# An antibody against a bacterial nuclear transport factor 2 family protein

A tryptophan on a strand, just past a turn with two glycines, is the landmark of this site on a bacterial nuclear transport factor 2 family protein. Nearby helices present a mixture of acidic residues and small alanines. The binder was an antibody Fv, edited in successive designs. All structures were computed, and every binding change reflects a prediction of the interface rather than a measurement.

Target: MVQSNHPHAEAIEAAQQVLDDFMTAFNARDVKAWDATFNFPSVRLASGKMVIIRPGDHKAEMFGRGPLAEWDHSAWARRAVVHAGDDKVHLDTRFTRYRADGSVIGGFDSIYVITCEGGHWGVKIRSSYAP

Starting antibody: VH: EVQLVQSGRGLVRPGGSLRLSCAASGFTFSSHSMSWVRQGPGMGLEWVSTILDIRDYTYYVDSVKGRFTISRDNSKDTLFLHMTSLRAEDTAVYYCAKVRGRILPENHFDSWGQGTLVTVSS VL: DIVMTQSPSTLSASVGDRVTITCRASQSVGGDLAWYQQKPGKAPKLLMYKVSRLQTGVPSRFSGSGSGTEFTLTISSLQTDDFATYYCQKRYLFRYTFGPGTKVEIK

The predicted pose of the binder on its target:
């Protein structure tokens, strides 16, 4: 928990809230709510590919396909602030993917960059070990 | 200062339609999510609908889905609620409310309009 | 969806009394908890947010606490201006849920 007198405490709190909403929206399969947690264009680097994500690229059909074929829900295991400024926060993260029976699919480390743009905090960059 | 000024009251028969408006000033309207919250006679507060600042995405309480449409005109800083297929249980004072979210992503309603009475009766 | 309850539904108190209102959520979800004050015929007014932070202009006799699924609003010494109905509110994504309200009345 970031203390209220920590440098950039408000930005850190905002970034942590973005990640809470991100996970909740993804688990709910709510593409509109999930999009609201991004600052587009947003970049994902994973599996040797850099993908630029724009509004409309996230589709409800993604759930239950490919790497999400057995996926039921995810949970954060770690969210540690690495660097913080007034309008940008870098977080060292890990999340776990679970099947419906509660068994673990896998745990995945990532770096998340959360930015404030036009007063909106959102995910701008992810460097992820998740497929 | 932030101000939310709502349209006047409405009286409608069941099955009828009505459009509420809420004129905003004192903040950057297009950067904020906006909501409608209602209160029936002698009742508590009930959230009705939200329109986000991103792509004008919308959310509704289940009892109004398919009947109510929230919208906004960012060029006129105005929020709307278009209500159709109105029922007696929709009788309430309707408030527009500004969602706080510019610096703090945890959202609550930091400014409220004066309220518009909507009465649905035969 | 989150179900919110408040207790008590009505509370009778005298000026100077310490008053405590409890709000319970059906599940522990992210986001803050807010409190609103509403007087008859008036729009609600934001009183507290993030569980324990006072909105600008709210007297320091108001305080909030809690975590998880249980939250409280306390008025340390009730004043005549404090007779009103109090609502808690939580957010789940971009959906909002209010508690049913607690009416604070003069004894």

The prefixes H: and L: mark the antibody's heavy and light chains, and residues without a prefix belong to the target. Numbering runs sequentially along each chain and follows no antibody convention.

At the start, CDR-H3 reached from the tryptophan, W121, to the helix bearing A14 and Q17. CDR-H2 lay against K32, A33 and D35. The light chain formed salt bridges with E13 and D21 and covered T24, A25, A33 and A36.

## CDR-H3 and the E13 helix

The first design carried H:L104Y, replacing a CDR-H3 leucine that had no steady contact with the target. The model suggested that the edit left affinity higher than before. The tyrosine lay against E10, E13 and A14, and a salt bridge appeared between L:R95 and D30. The longer aromatic side chain probably reached a surface that leucine could not hold. This became the running best.

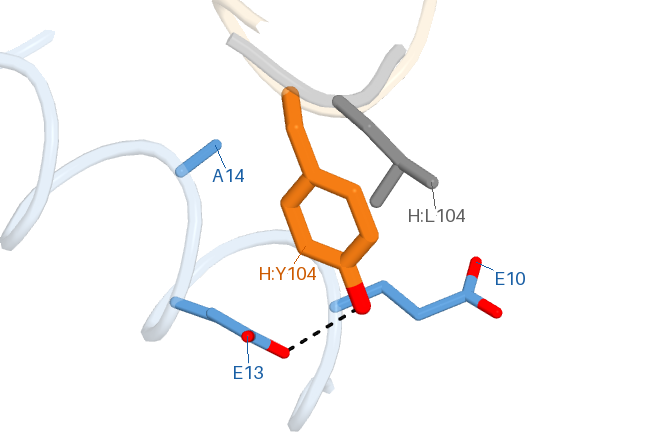
H:L104Y beside E10, E13 and A14, with the old side chain gray, the new one orange and the target's residues blue. These views use one predicted model apiece and draw its polar contacts as dashes; only those that persist from model to model count as bonds in the text.

The next design combined H:P105T with L:L93F. The proline had rested on Q17, while the CDR-L3 leucine touched D21, T24, A25 and A33. Relative to the running best, the pair made a far poorer predicted binder, and both edits were dropped. No reliable pose emerged. A more flexible loop or a crowded helix surface could have been responsible, but this design could not separate the two.

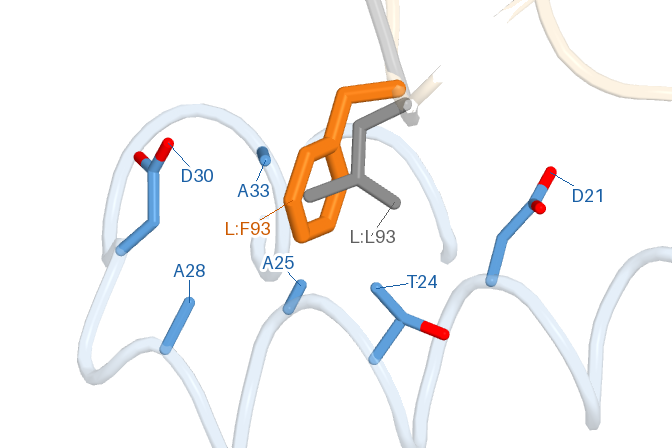
L:L93F with D21, T24, A25, A28, D30 and A33.

## CDR-H2 and CDR-L3 along the helices

H:Y59H changed a CDR-H2 tyrosine that leaned on K32 and hydrogen-bonded to the backbone of A33. The edit was predicted to be strongly affinity-reducing and was discarded. The antibody could not be placed with confidence. Histidine is shorter than tyrosine and may have been unable to cover the lysine while reaching the backbone.

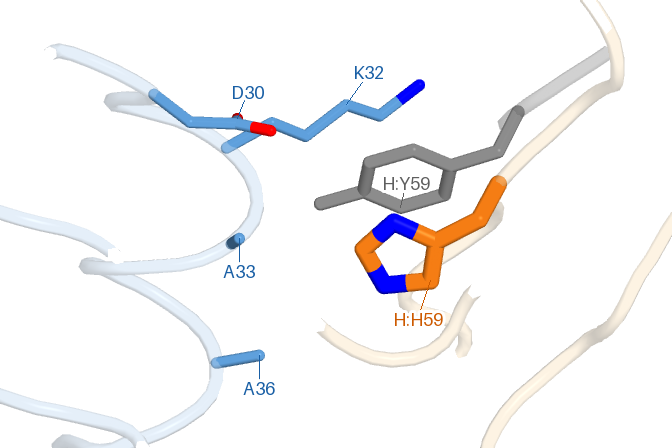
H:Y59H near D30, K32, A33 and A36.

H:Y57Q and L:Y92F were tried together. H:Y57 had lain against K32 and D35, with a hydrogen bond to the latter, and L:Y92 had touched T24. With these edits, the antibody was expected to rank far below the running best as a binder, so neither was kept. Its position on the target became uncertain. One edit removed a ring and the other a hydroxyl, and either loss might have mattered.

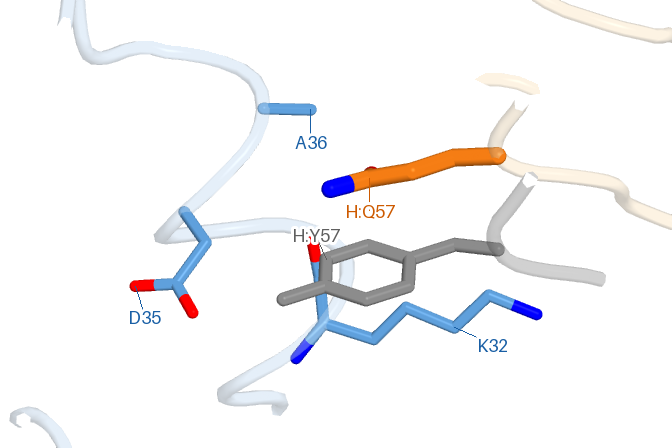
H:Y57Q with K32, D35 and A36.

L:L93H altered only the leucine lying across D21, T24, A25 and A33. In this variant, the modelled interaction was heavily disfavoured, and the leucine stayed. There was no dependable pose to inspect. A flat, polar ring plausibly suited the methyl groups of this patch less well than a branched hydrocarbon did.

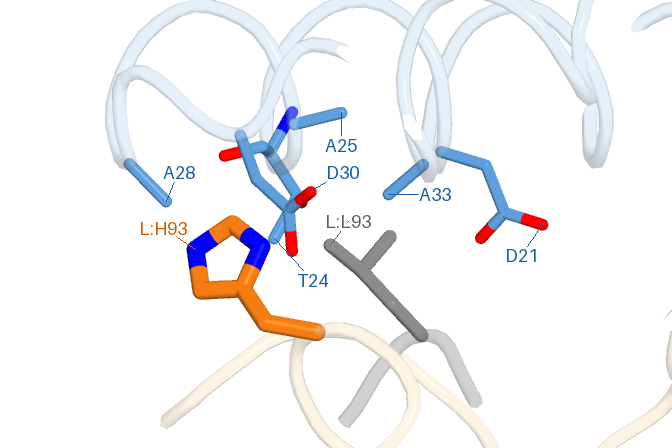
L:L93H, laid onto the earlier design's pose, with D21, T24, A25, A28, D30 and A33.

H:Y57W enlarged the ring that touched K32 and hydrogen-bonded to D35. The variant's predicted engagement with the target faded sharply, and it was set aside. Tryptophan contacted K32, D35 and A36 but made no hydrogen bond to D35. The pose shifted, and H:Y104 left E10. Tyrosine's particular shape and hydroxyl seemed to matter here, since neither the glutamine-containing design nor this one matched it.

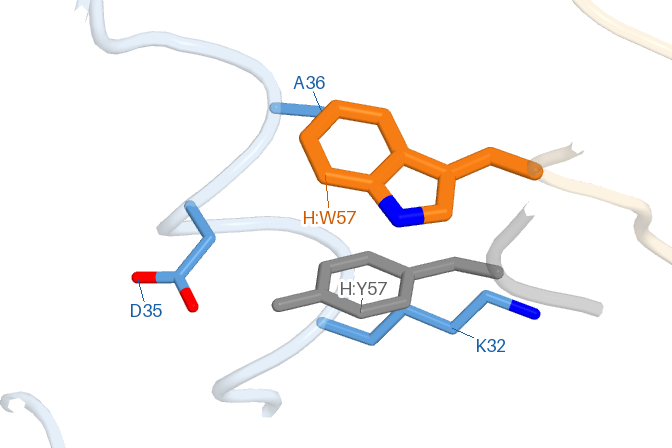
H:Y57W against K32, D35 and A36.

L:R91I replaced the CDR-L3 arginine that formed a salt bridge with D21. The model suggested much lower affinity, and the arginine was retained. No trustworthy arrangement of the complex was found. Isoleucine offers a carboxylate neither charge nor hydrogen bonds, so the edit probably removed an anchor.

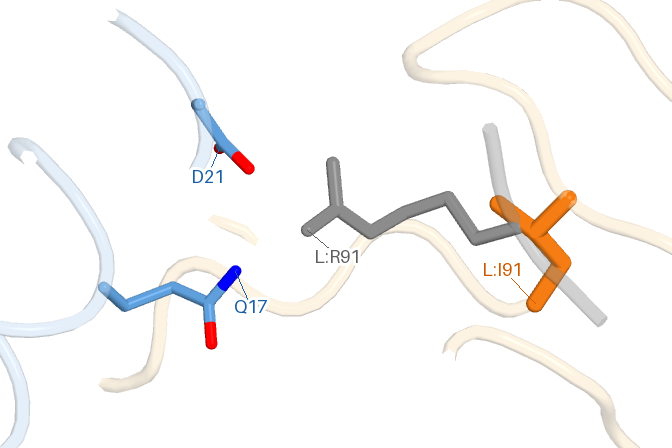
L:R91I near Q17 and D21.

L:F94L changed the CDR-L3 phenylalanine resting on A36. Relative to the running best, it made a poorer predicted binder and was not carried forward. Leucine touched both A33 and A36, but the pose moved. H:Y104 exchanged E10 for D21, A36 and T37, L:L93 lost D21, and the L:R95 salt bridge to D30 broke. The broad ring may have helped set the antibody's angle on the helix.

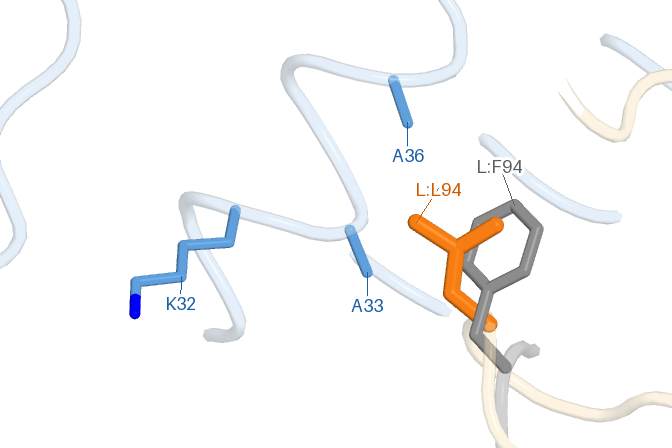
L:F94L with K32, A33 and A36.

## CDR-H3 and the W121 strand

H:I103F replaced a CDR-H3 isoleucine that, in the running best, touched E10. The edit was predicted to be strongly affinity-enhancing. In a shifted pose, phenylalanine lay against C116 and G119, and its backbone hydrogen-bonded to that of W121. H:D53 gained a hydrogen bond to H120, H:R102 paired with E10, and H:Y104 moved from E10 to Q17. Contacts of H:Y57 with K32 and of L:K50 with E13 were reduced.

Glycine leaves room for a flat ring to approach the backbone, which may have seated the loop against the strand. This became the running best.

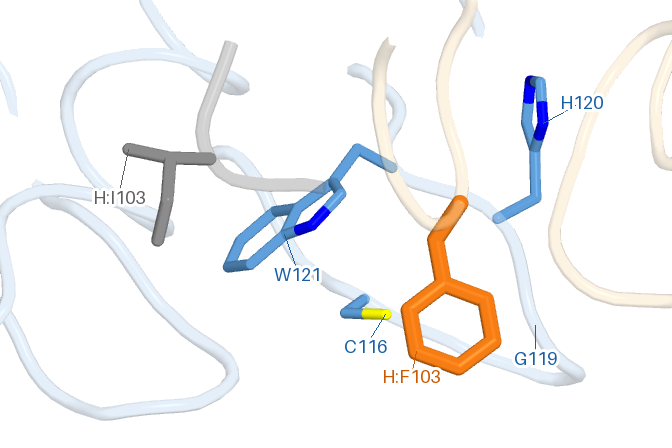
H:I103F with C116, G119, H120 and W121, the old binder laid onto the new pose.

## The contacts at T24 and Q17

L:L93F was then tried alone, at a leucine that now touched T24, A25, D30 and A33. With it, the antibody was expected to rank far below the running best as a binder, and the edit was rejected. Phenylalanine kept T24 and A25 and reached A28, but lost D30 and A33. The H:D53 hydrogen bond to H120 also disappeared. Taken with the histidine result, this suggested that a rigid ring fitted the patch poorly, whether polar or not.

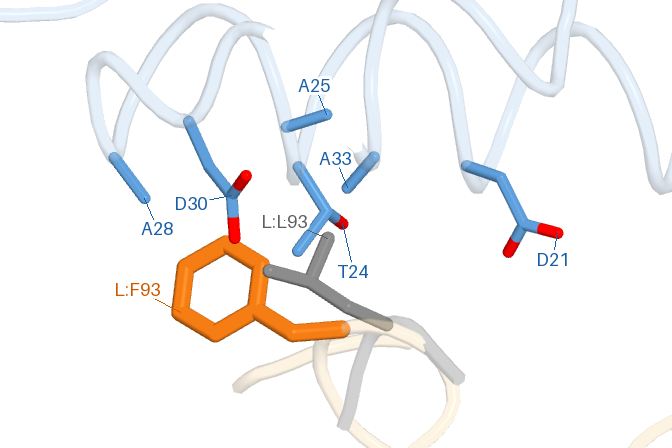
L:L93F in the newer design, with D21, T24, A25, A28, D30 and A33.

H:P105Q replaced a proline that by now only grazed Q17. The computed interaction was strongly disfavoured, so the proline stayed. Glutamine just brushed E13, and the pose shifted. H:I54 moved from H120 to A36 and F40, H:R55 met P55, H:D53 lost H120, and H:Y57 lost A36. So faint an original contact could hardly explain the result. Proline more likely held CDR-H3 in shape, a reading consistent with the earlier threonine-containing design.

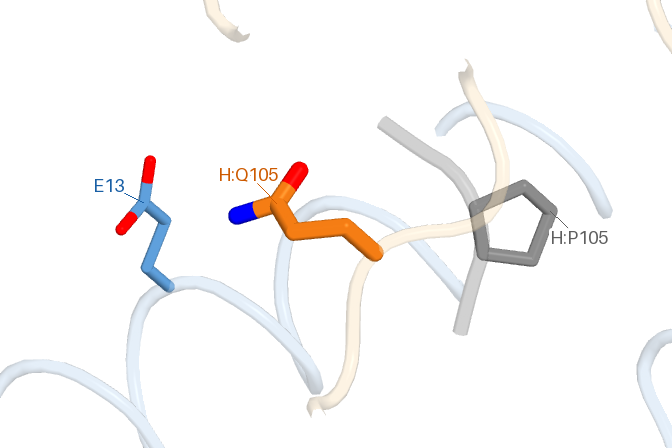
H:P105Q near E13.

## CDR-H2 and the glycine turn

H:L52F and H:I54S were introduced together. The leucine had made only marginal contact with A36, and the isoleucine had rested on H120. The variant's predicted engagement with the target intensified. H:F52 spanned A36 and H120, while H:S54 hydrogen-bonded to the backbone of G118 and G119. H:R55 gained a hydrogen bond to N39 and contact with H120, and L:L93 reached A28, although H:D53 lost its bond to H120.

The ring may have taken over covering the histidine while the small hydroxyl satisfied the exposed turn, but neither edit was tested alone. Both entered the running best.

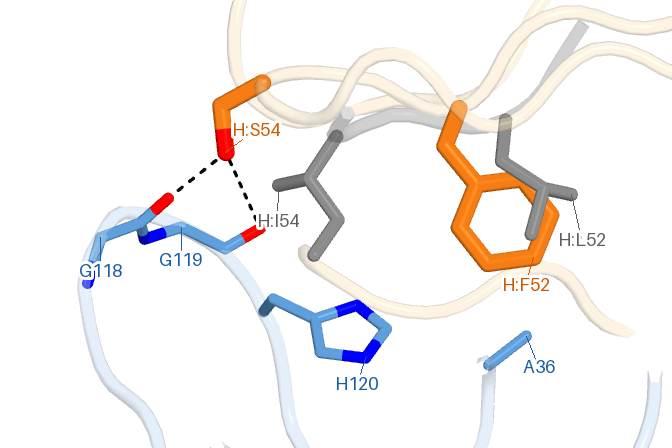
H:L52F and H:I54S with A36, G118, G119 and H120.

## The surface around A33 and A36

L:F94V shortened a side chain that now touched D21, A33 and A36. The model suggested lower affinity than before, and the edit was dropped. Valine held no steady contact, and neighbouring L:L93 lost D30 and A33, though H:N107 gained a hydrogen bond to Q17. As with leucine, a smaller hydrophobic group apparently could not stand in for the ring.

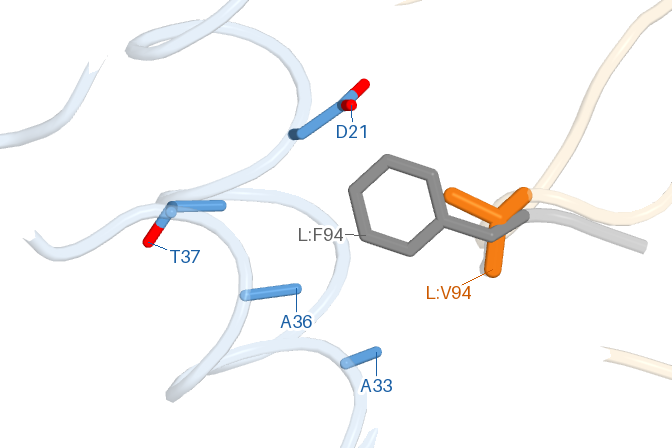
L:F94V with D21, A33, A36 and T37.

H:Y59E was paired with L:F94T. The tyrosine had leaned on K32, and the phenylalanine on D21, A33 and A36. Relative to the running best, the pair made a poorer predicted binder and was not kept. Neither new residue maintained contact, so glutamate formed no salt bridge with K32. H:N107 again bonded to Q17, but H:F52 lost A36 and H120, and H:S54 lost G118. Removing two rings probably loosened the interface, though their separate contributions remained unknown.

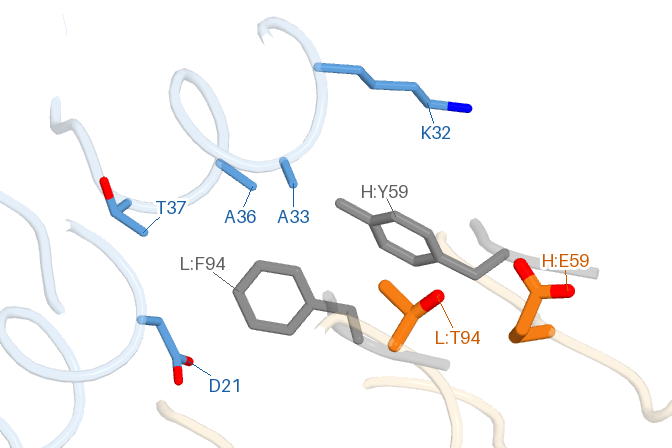
H:Y59E and L:F94T with D21, K32, A33, A36 and T37.

## The assembled interface

The best design overall carried H:L52F, H:I54S, H:I103F and H:L104Y. Its predicted binding was far better than that of the start, and its interface was modelled with confidence.

Final antibody: VH: EVQLVQSGRGLVRPGGSLRLSCAASGFTFSSHSMSWVRQGPGMGLEWVSTIFDSRDYTYYVDSVKGRFTISRDNSKDTLFLHMTSLRAEDTAVYYCAKVRGRFYPENHFDSWGQGTLVTVSS VL: DIVMTQSPSTLSASVGDRVTITCRASQSVGGDLAWYQQKPGKAPKLLMYKVSRLQTGVPSRFSGSGSGTEFTLTISSLQTDDFATYYCQKRYLFRYTFGPGTKVEIK

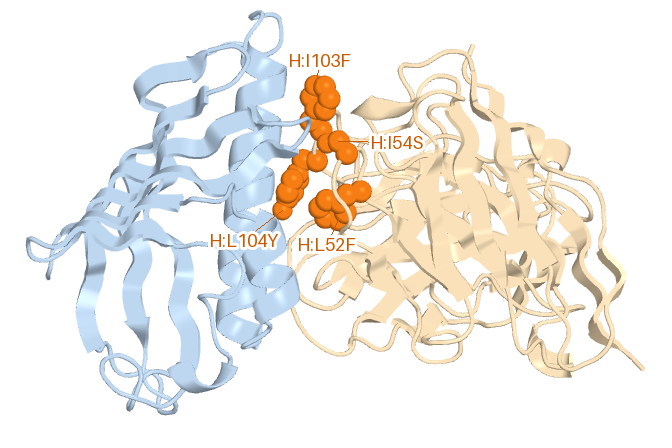
The whole final complex, with the target pale blue, the binder pale orange and the side chains that differ from the start as orange spheres.

## What the target asks of a binder

The predictions favoured aromatic residues in CDR-H3. H:F103 covered C116 and G119 while pairing with the W121 backbone. H:Y104 finally lay among Q17, V18, H120 and W121 and hydrogen-bonded to D21. In CDR-H2, they favoured a ring at H:52 together with a small hydroxyl at H:54, and tyrosines at H:57 and H:59.

On the helices, the preferred design kept the branched L:L93 over T24 and the alanines, the broad L:F94 at A33 and A36, and L:R91 opposite D21. Further positive charges met E10 through H:R102, and E13 through H:R100 and L:K50. H:E106 remained close to the like-charged E13 and was never tested.

The predictions argued against rings at L:93, smaller side chains at L:94, and giving up L:R91, H:P105 or either of those CDR-H2 tyrosines. Added bulk was favoured where it found surface to cover near the strand and the E13 helix, but not at L:93 or H:57, where the existing side chains already appeared to fit.